# Fitting a nanobody to a four-helix bundle copper-binding protein

The nanobody covers a helical, largely acidic surface of its target, a four-helix bundle copper-binding protein. Among the glutamates and aspartates lie a tryptophan and a few small nonpolar side chains. Every structure and binding effect here is a computational prediction, not a measurement.

Target sequence: MALTQIDHVSEDEEMQECIDSCLECAQACEWCADECADEGEEMAECLRLCRDVADLVSLHARFMARNSGYSSDVAAITADACEECADECEQHDAEHCQVCADVLRDCAETCRNMASA

Starting nanobody: EVQLVESGGGVVQPGGSLRLSCAASGSSASPRLMYWYRQAAGIERELIATISFSGSAKYVDSVKGRFTISRDNSENTMYLQMNSLRAEDTGLYYCAALRIILGRPIFYWGQGTLVTVSS

Backbone model:
């Protein structure tokens, strides 16, 4: 049985999954950064990385949506940033940090997949 | 609006195995992040495993090596294979899913499935 869905859909689905995860990640990171802003200097690095990642994942989603030739390079940088931000968030007991780290790890995985495509 | 239904709980002897399932349904896309929690009597729920959409898993130390979380995204179902069960694994097992709604993380919970490891 040859279904055109299998071959074509898997590539489109991977990009759509990455776009979806990037948009969720941007929201989670903005939320986490806002929570960190009220918590003093011990959260400053988490705040800064969350803001940077929110920008990177948003940019990556836009590049994927318009099939930019830079998309895979941005995907690689974004995956690295998500992992670094997740490492930082995981060092804090605050619930918003732990939730954000889970979202960041998921987004790093999808971005890494797009960097290899 | 995500509904989660656990199944597969039961009574098992120490050293035995069980496989739990969590079916997700609703009008929304499949949750990207899903979790297993457990709650023994008189204790707060504790996270025991996390799984990403791609299937990457994370475990707490007390279950690492004995439990395996997995998911089938085409069936919107998550699983927990529990091997080498111990009396301290007795409890109510919940699946949970994370959604970001209007910029806020919201956890959806199932009603739980009971696992009893006798003796």
């Amino acid at each position: 049985m040859a279904l055109t869905q299998i071959d074509h859909v898997s590539e489109d689905e991977e990009m759509q999954e990455c776009i979806d995860s990037c948009l969720e990640c941007a929201q989670a990171c903005e939320w986490c950064a806002d929570e960190c802003a009220d918590e003093g200097e011990e959260m400053a690095e988490c705040l800064r990385l969350c803001r940077d990642v929110a920008d990177l994942v948003s940019l990556h989603a836009r590049f994927m949506a318009r099939n930019s030739g830079y998309s895979s390079d941005v995907a690689a940088i974004t995956a690295d940033a998500c992992e670094e931000c997740a490492d930082e968030c995981e060092q804090h007991d605050a619930e918003h940090c732990q939730v954000c780290a889970d979202v960041l790890r998921d987004c790093a995985e999808t971005c890494r997949n797009m960097a290899s495509a | 609006e995500v509904q989660l239904v656990e199944s597969g709980g039961g009574v098992v002897q120490p050293g035995g195995s069980l496989r739990l399932s969590c079916a997700a349904s609703g009008s929304s896309a499949s949750p990207r992040l899903m979790y297993w929690y457990r709650q023994a009597a008189g204790i707060e729920r504790e996270l025991i495993a996390t799984i990403s959409f791609s299937g990457s898993a994370k475990y707490v130390d007390s279950v690492k090596g004995r439990f395996t979380i997995s998911r089938d995204n085409s069936e919107n179902t998550m699983y927990l294979q529990m091997n080498s069960l111990r009396a301290e694994d007795t409890g109510l097992y919940y699946c949970a899913a994370l959604r970001i709604i209007l910029g806020r993380p919201i956890f959806y919970w199932g009603q739980g499935t009971l696992v009893t490891v006798s003796s």

Numbering is sequential along each chain and follows no antibody scheme. All changes are in the binder, whose binding loops are CDR1, CDR2 and CDR3. Each variant is made from, and compared with, the current lead, initially the starting nanobody.

## CDR3 and CDR1 at the target's nonpolar side chains

Q: In CDR3, Pro105 rests against target Trp31. Would I regret ordering proline 105 to glycine?

A: Probably; predicted binding gets far worse. No reliable bound arrangement emerges. Glycine likely sacrifices both ring packing and loop stiffness.

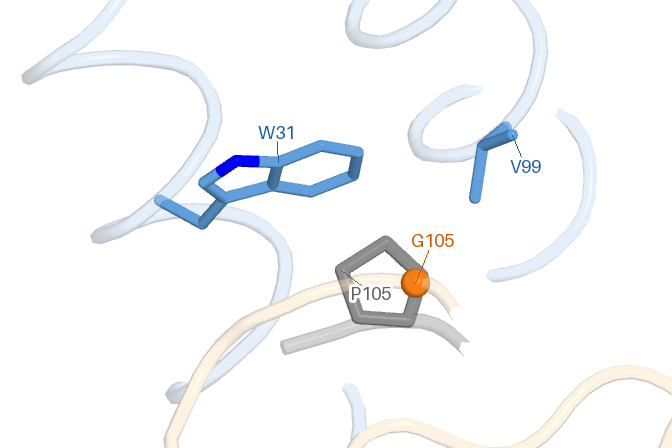
Proline 105 to glycine is shown near target Trp31 and Val99, with the old side chain gray, the new orange and target residues blue. Throughout, dashed lines are the polar contacts of just the one model drawn; a bond that most other predictions lack is treated as absent in the text.

Q: Leu33 in CDR1 touches target Asp102 and Val103, while Ile100 in CDR3 touches target Glu24 and Gln27. Do leucine 33 to asparagine and isoleucine 100 to asparagine together compromise binding?

A: Yes, predicted binding suffers severely. The binder cannot be placed with confidence. Lost nonpolar packing is a plausible cause, though neither change is isolated.

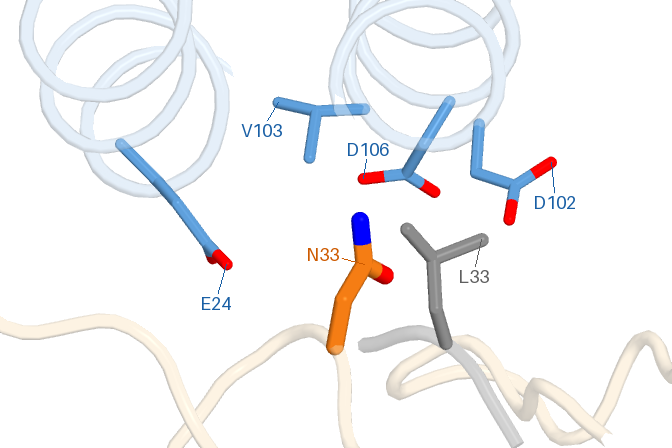
Leucine 33 to asparagine appears with target Glu24, Asp102, Val103 and Asp106.

Q: Binder Leu33 meets target Asp102 and Val103, and Arg104 in CDR3 meets target Trp31. Should I expect leucine 33 to tyrosine plus arginine 104 to tyrosine to boost binding?

A: No, expect a steep decline. No dependable complex is modelled. Tyrosine may crowd position 33, but either change could be responsible.

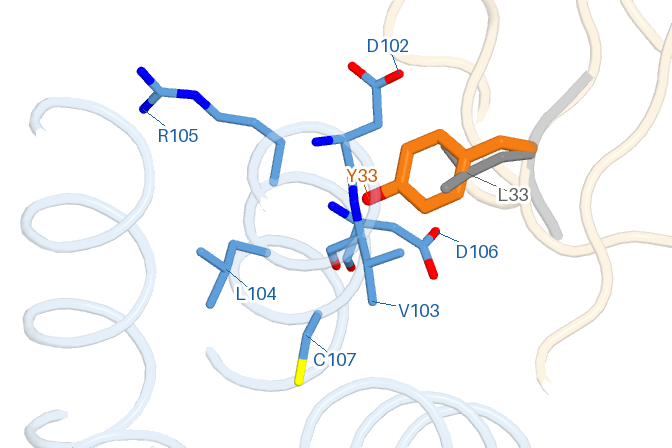
Leucine 33 to tyrosine is overlaid on the earlier design's pose, beside target Asp102 through Cys107.

## CDR2 and the middle of CDR3

Q: In CDR2, Phe53 lies against target Glu17, and its backbone hydrogen-bonds to target Asp106. How does phenylalanine 53 to tyrosine alter recognition?

A: Predicted recognition is essentially unchanged, so the current lead stays. Tyrosine keeps the packing without the backbone bond, suggesting that either ring serves.

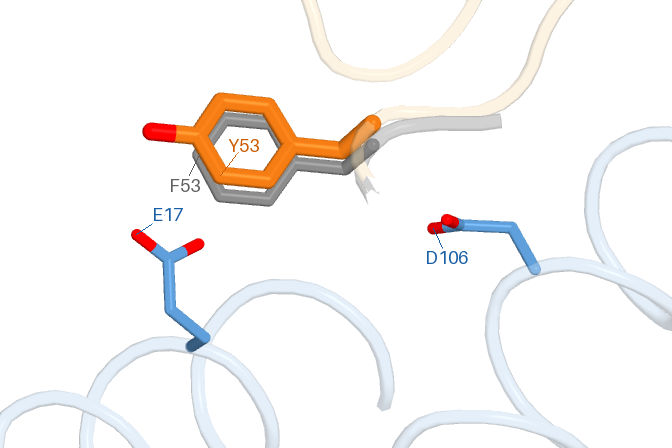
Phenylalanine 53 to tyrosine appears with target Glu17 and Asp106.

Q: Ser54 in CDR2 hydrogen-bonds to target Glu109, as the backbone of Gly103 in CDR3 does to target Gln27. How would you characterise serine 54 to glycine combined with glycine 103 to phenylalanine?

A: Predicted binding improves, and both changes carry forward. Gly54 loses its hydrogen bond, while Phe103 keeps the backbone bond and covers target Gln27 and Glu30. Binder Ile100 gains target Ala28, and binder Arg32 leaves target Glu24. The added packing may explain the gain, but the changes are not tested separately.

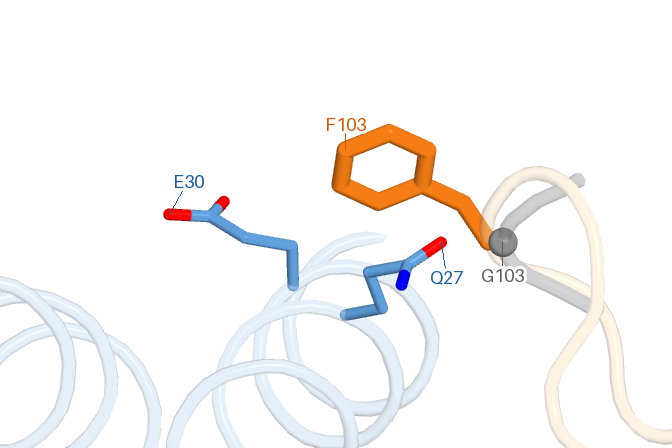
Glycine 103 to phenylalanine appears with target Gln27 and Glu30.

## CDR3 beside target Trp31

Q: In the current lead, Arg104 only grazes target Trp31. Would I regret ordering arginine 104 to phenylalanine?

A: Probably; predicted binding gets worse. The ring also makes scant contact, although the backbone of binder Leu102 gains a hydrogen bond to target Gln27. Losing a positive charge near an acidic target may be the cost.

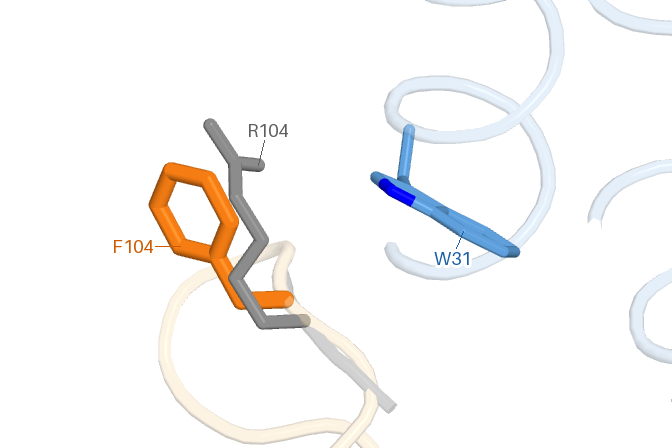
Arginine 104 to phenylalanine appears with target Trp31.

Q: Binder Pro105 still sits against target Trp31. Does proline 105 to tryptophan compromise binding?

A: Yes, modelled binding is far weaker. Tryptophan reaches target Trp31 and Val99, but binder Phe107 loses that valine. Target Gln27 also loses its packing with binder Ile100 and its bond to binder Phe103. Together with the glycine result, this suggests that proline maintains the loop's shape.

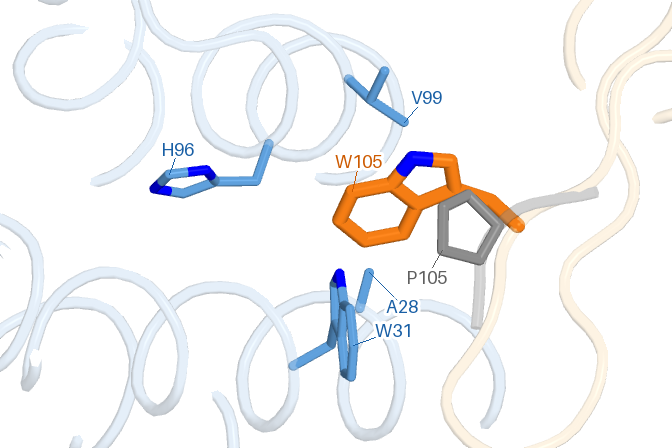
Proline 105 to tryptophan appears with target Ala28, Trp31, His96 and Val99.

Q: Given binder Arg104's light contact with target Trp31, should I expect arginine 104 to leucine to boost binding?

A: No, expect a decline. Leucine scarcely meets the tryptophan, and binder Leu102 again bonds to target Gln27. Two differently shaped neutral replacements fare alike, which points toward a role for charge.

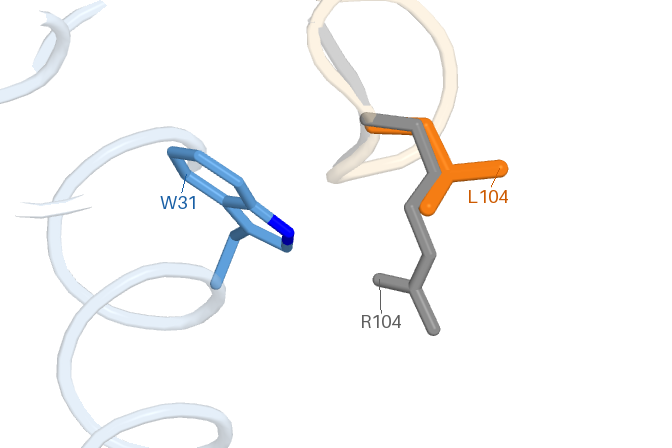
Arginine 104 to leucine appears with target Trp31.

## The target's acidic residues and Gln27

Q: Arg32 in CDR1 forms salt bridges with target Glu17 and Asp106 and touches target Ser21. How does arginine 32 to histidine alter recognition?

A: Computed recognition is about the same, and arginine stays. Histidine hydrogen-bonds to both acids, perhaps standing in for the bridges. New contacts may also compensate: binder Leu33, Arg99 and Ile100 engage target Asp106, Glu24 and Val103, respectively.

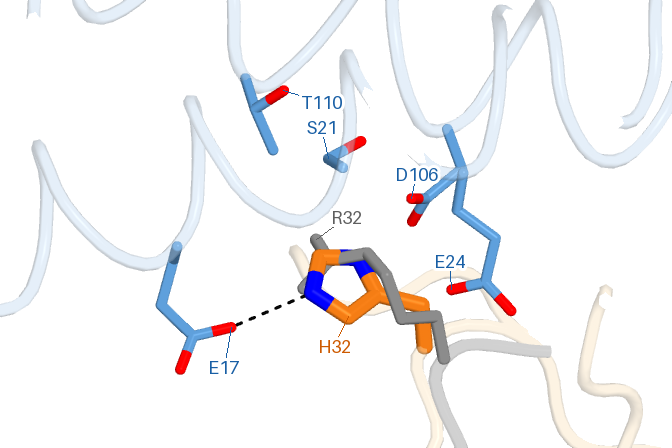
Arginine 32 to histidine appears with target Glu17, Ser21, Glu24 and Asp106.

Q: Leu102 in CDR3 just brushes target Gln27. What is the binding outcome of leucine 102 to aspartate?

A: Predicted binding improves, making this the current lead. The new residue's backbone hydrogen-bonds to target Gln27. That bond also appears in the poorer position 104 variants, so it may not be the whole explanation. Aspartate may better suit a position with little to pack against.

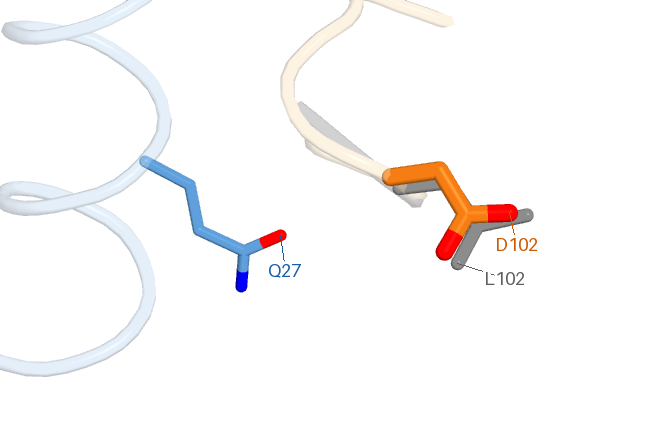
Leucine 102 to aspartate appears with target Gln27.

Q: Thr50 in CDR2 makes marginal contact with target Asp102. Would I regret ordering threonine 50 to serine?

A: Not really; predicted binding is about the same, and threonine stays. Serine has no persistent contact, while binder Tyr35 gains packing against target Asp102. Threonine's methyl group seems to matter little.

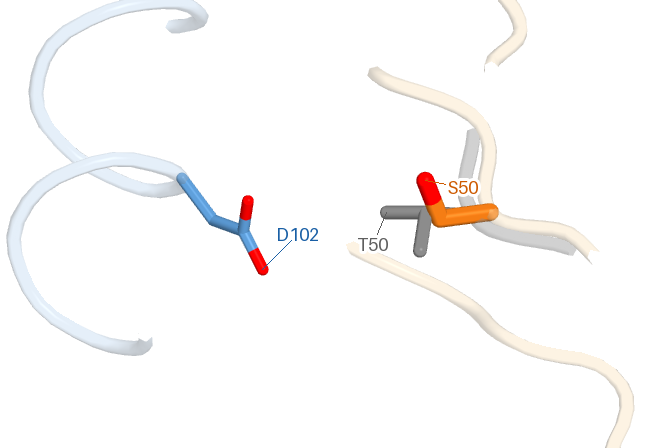
Threonine 50 to serine appears with target Asp102.

Q: Binder Ile100 nestles against target Glu24, Gln27 and Ala28. Does isoleucine 100 to leucine compromise binding?

A: No, it roughly matches the current lead in the prediction, and is not adopted. Leucine keeps those contacts and adds a backbone hydrogen bond to target Gln27. Similar nonpolar bulk apparently does the same job.

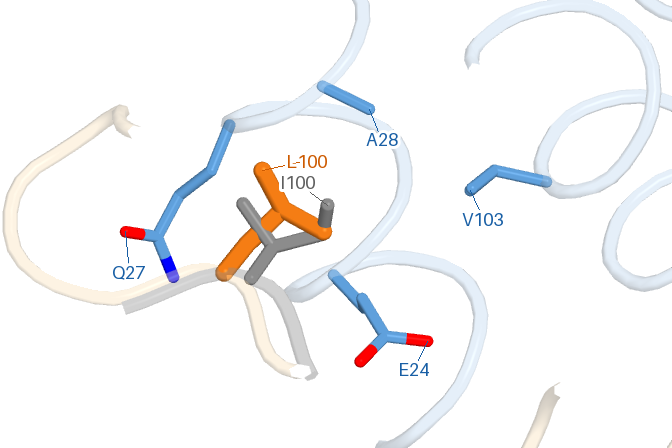
Isoleucine 100 to leucine appears with target Glu24, Gln27, Ala28 and Val103.

Q: Binder Arg32 now touches target Ser21 and forms a salt bridge with target Asp106. Should I expect arginine 32 to lysine to boost binding?

A: No, expect a decline. Lysine trades those contacts for a bridge to target Glu17, while binder Ile100 gains target Val103. Charge alone seems insufficient: arginine and histidine offer separate nitrogens that can span both acids.

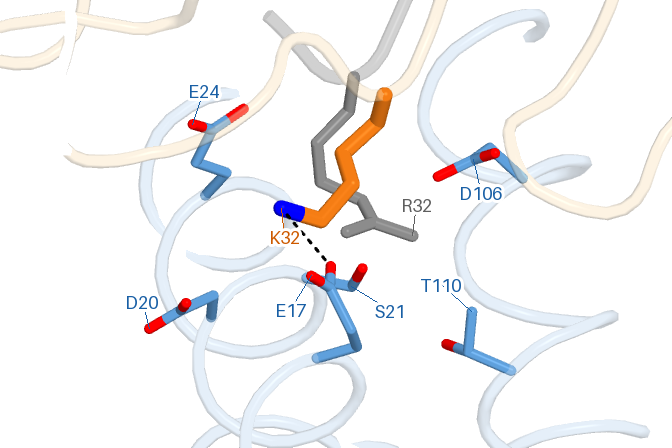
Arginine 32 to lysine appears with target Glu17, Ser21, Glu24 and Asp106.

Q: How does arginine 32 to leucine, replacing that same partner of target Ser21 and Asp106, alter recognition?

A: Predicted recognition worsens greatly. Leucine finds no lasting contact, although binder Ile100 again reaches target Val103. This acidic site probably needs hydrogen-bond donors, which leucine's side chain lacks.

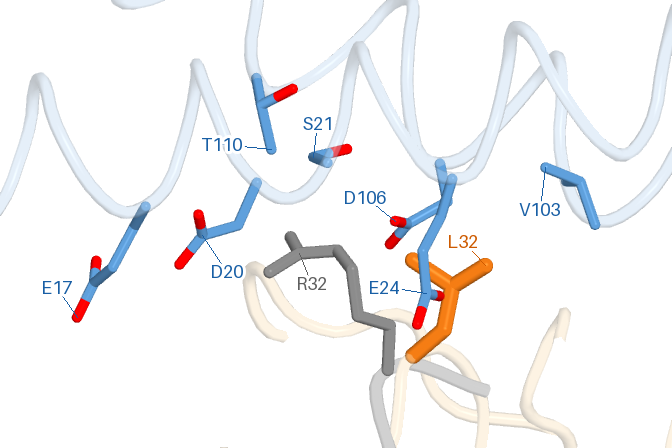
Arginine 32 to leucine appears with target Glu17, Ser21, Val103 and Asp106.

Q: Binder Ile100 lies across target Glu24, Gln27 and Ala28. How would you characterise isoleucine 100 to lysine?

A: Predicted binding is badly impaired. No trustworthy placement results. Despite the nearby glutamate, this site appears to favor nonpolar packing, and burying a charge is costly.

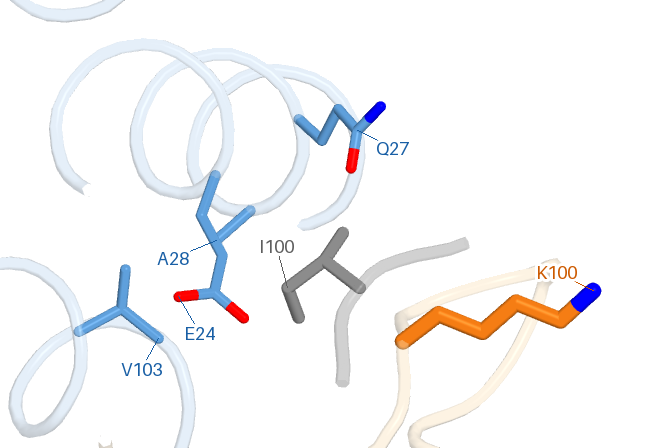
Isoleucine 100 to lysine appears with target Glu24, Gln27, Ala28 and Val103.

## CDR1 and CDR2 near target Asp106

Q: Binder Leu33 contacts target Asp102 and Val103. Would I regret ordering leucine 33 to valine?

A: No, it improves predicted binding and becomes the current lead. Valine meets target Asp102 and Asp106, while binder Tyr35 and Ile100 gain packing against target Asp102 and Val103, respectively. The shorter side chain may let its neighbors settle closer.

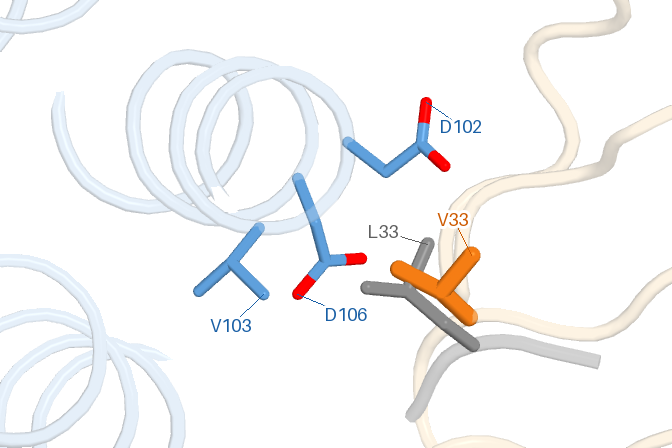
Leucine 33 to valine appears with target Asp102, Val103 and Asp106.

Q: Ser52 in CDR2 touches target Asp106 and hydrogen-bonds to target Glu109. Does serine 52 to leucine compromise binding?

A: No, computed binding is about level, and serine stays. Leucine leans on target Arg105 and Asp106, possibly offsetting the lost hydrogen bond.

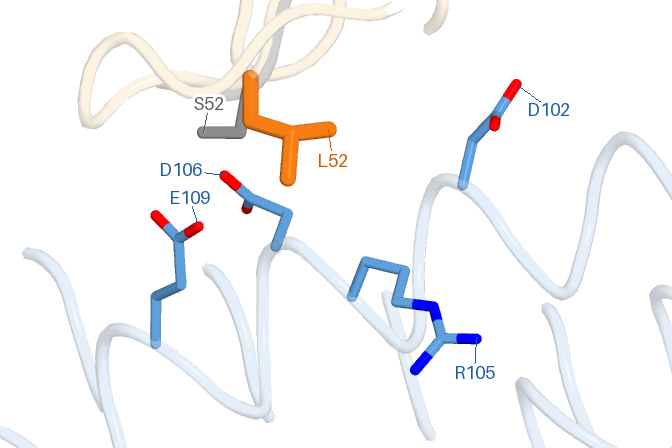
Serine 52 to leucine appears with target Asp102, Arg105, Asp106 and Glu109.

## CDR3 at target Glu24 and Gln27

Q: Binder Arg99 forms a salt bridge with target Glu24, and the backbone of binder Asp102 bonds to target Gln27. Should I expect arginine 99 to leucine plus aspartate 102 to arginine to boost binding?

A: No, expect a large decline. Binder Arg102 keeps the backbone bond, but Leu99 hardly reaches target Glu24. The missing bridge is a plausible cause, though the charge reversal could also contribute.

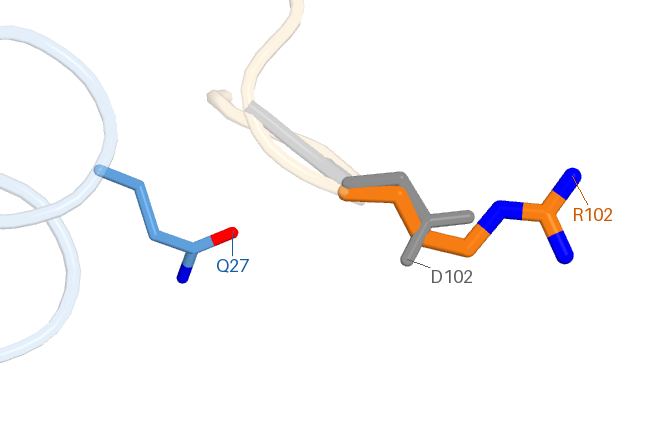
Aspartate 102 to arginine appears with target Gln27.

## The whole interface

The best design carries leucine 33 to valine, serine 54 to glycine, leucine 102 to aspartate and glycine 103 to phenylalanine. Its interface is confidently modelled, and its predicted binding is far better than the start's.

Final sequence: EVQLVESGGGVVQPGGSLRLSCAASGSSASPRVMYWYRQAAGIERELIATISFGGSAKYVDSVKGRFTISRDNSENTMYLQMNSLRAEDTGLYYCAALRIIDFRPIFYWGQGTLVTVSS

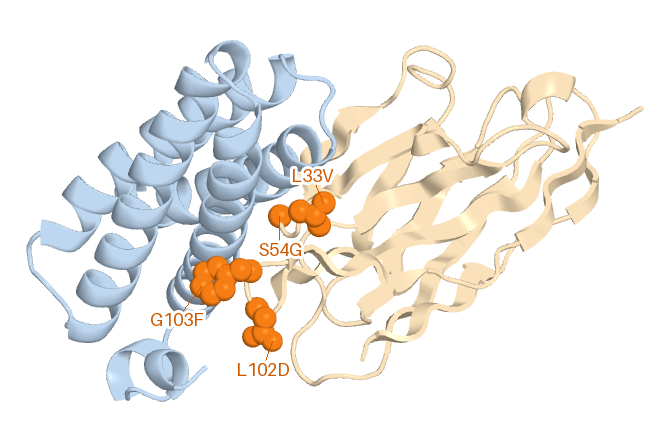
The final complex shows the target in pale blue, the binder in pale orange and side chains differing from the start as orange spheres.

The predictions favor nonpolar packing from CDR3: isoleucine or leucine at 100 against target Glu24, Gln27 and Ala28, and proline at 105 against target Trp31. Binder Phe103, adopted alongside Gly54, extends the contact to target Glu30. Binder Leu98 and Phe107 cover target Val99 but are never varied. In CDR1, compact valine is preferred at 33.

Around this packing, they favor partners for the target's acids: arginine or histidine at binder position 32, arginine at 104 and probably arginine at 99. Aspartate nevertheless suits binder position 102, while positions 50, 52 and 53 tolerate the alternatives tried.

They disfavor lysine or leucine at binder position 32, lysine at 100, hydrophobic replacements at 104, and glycine or tryptophan at 105.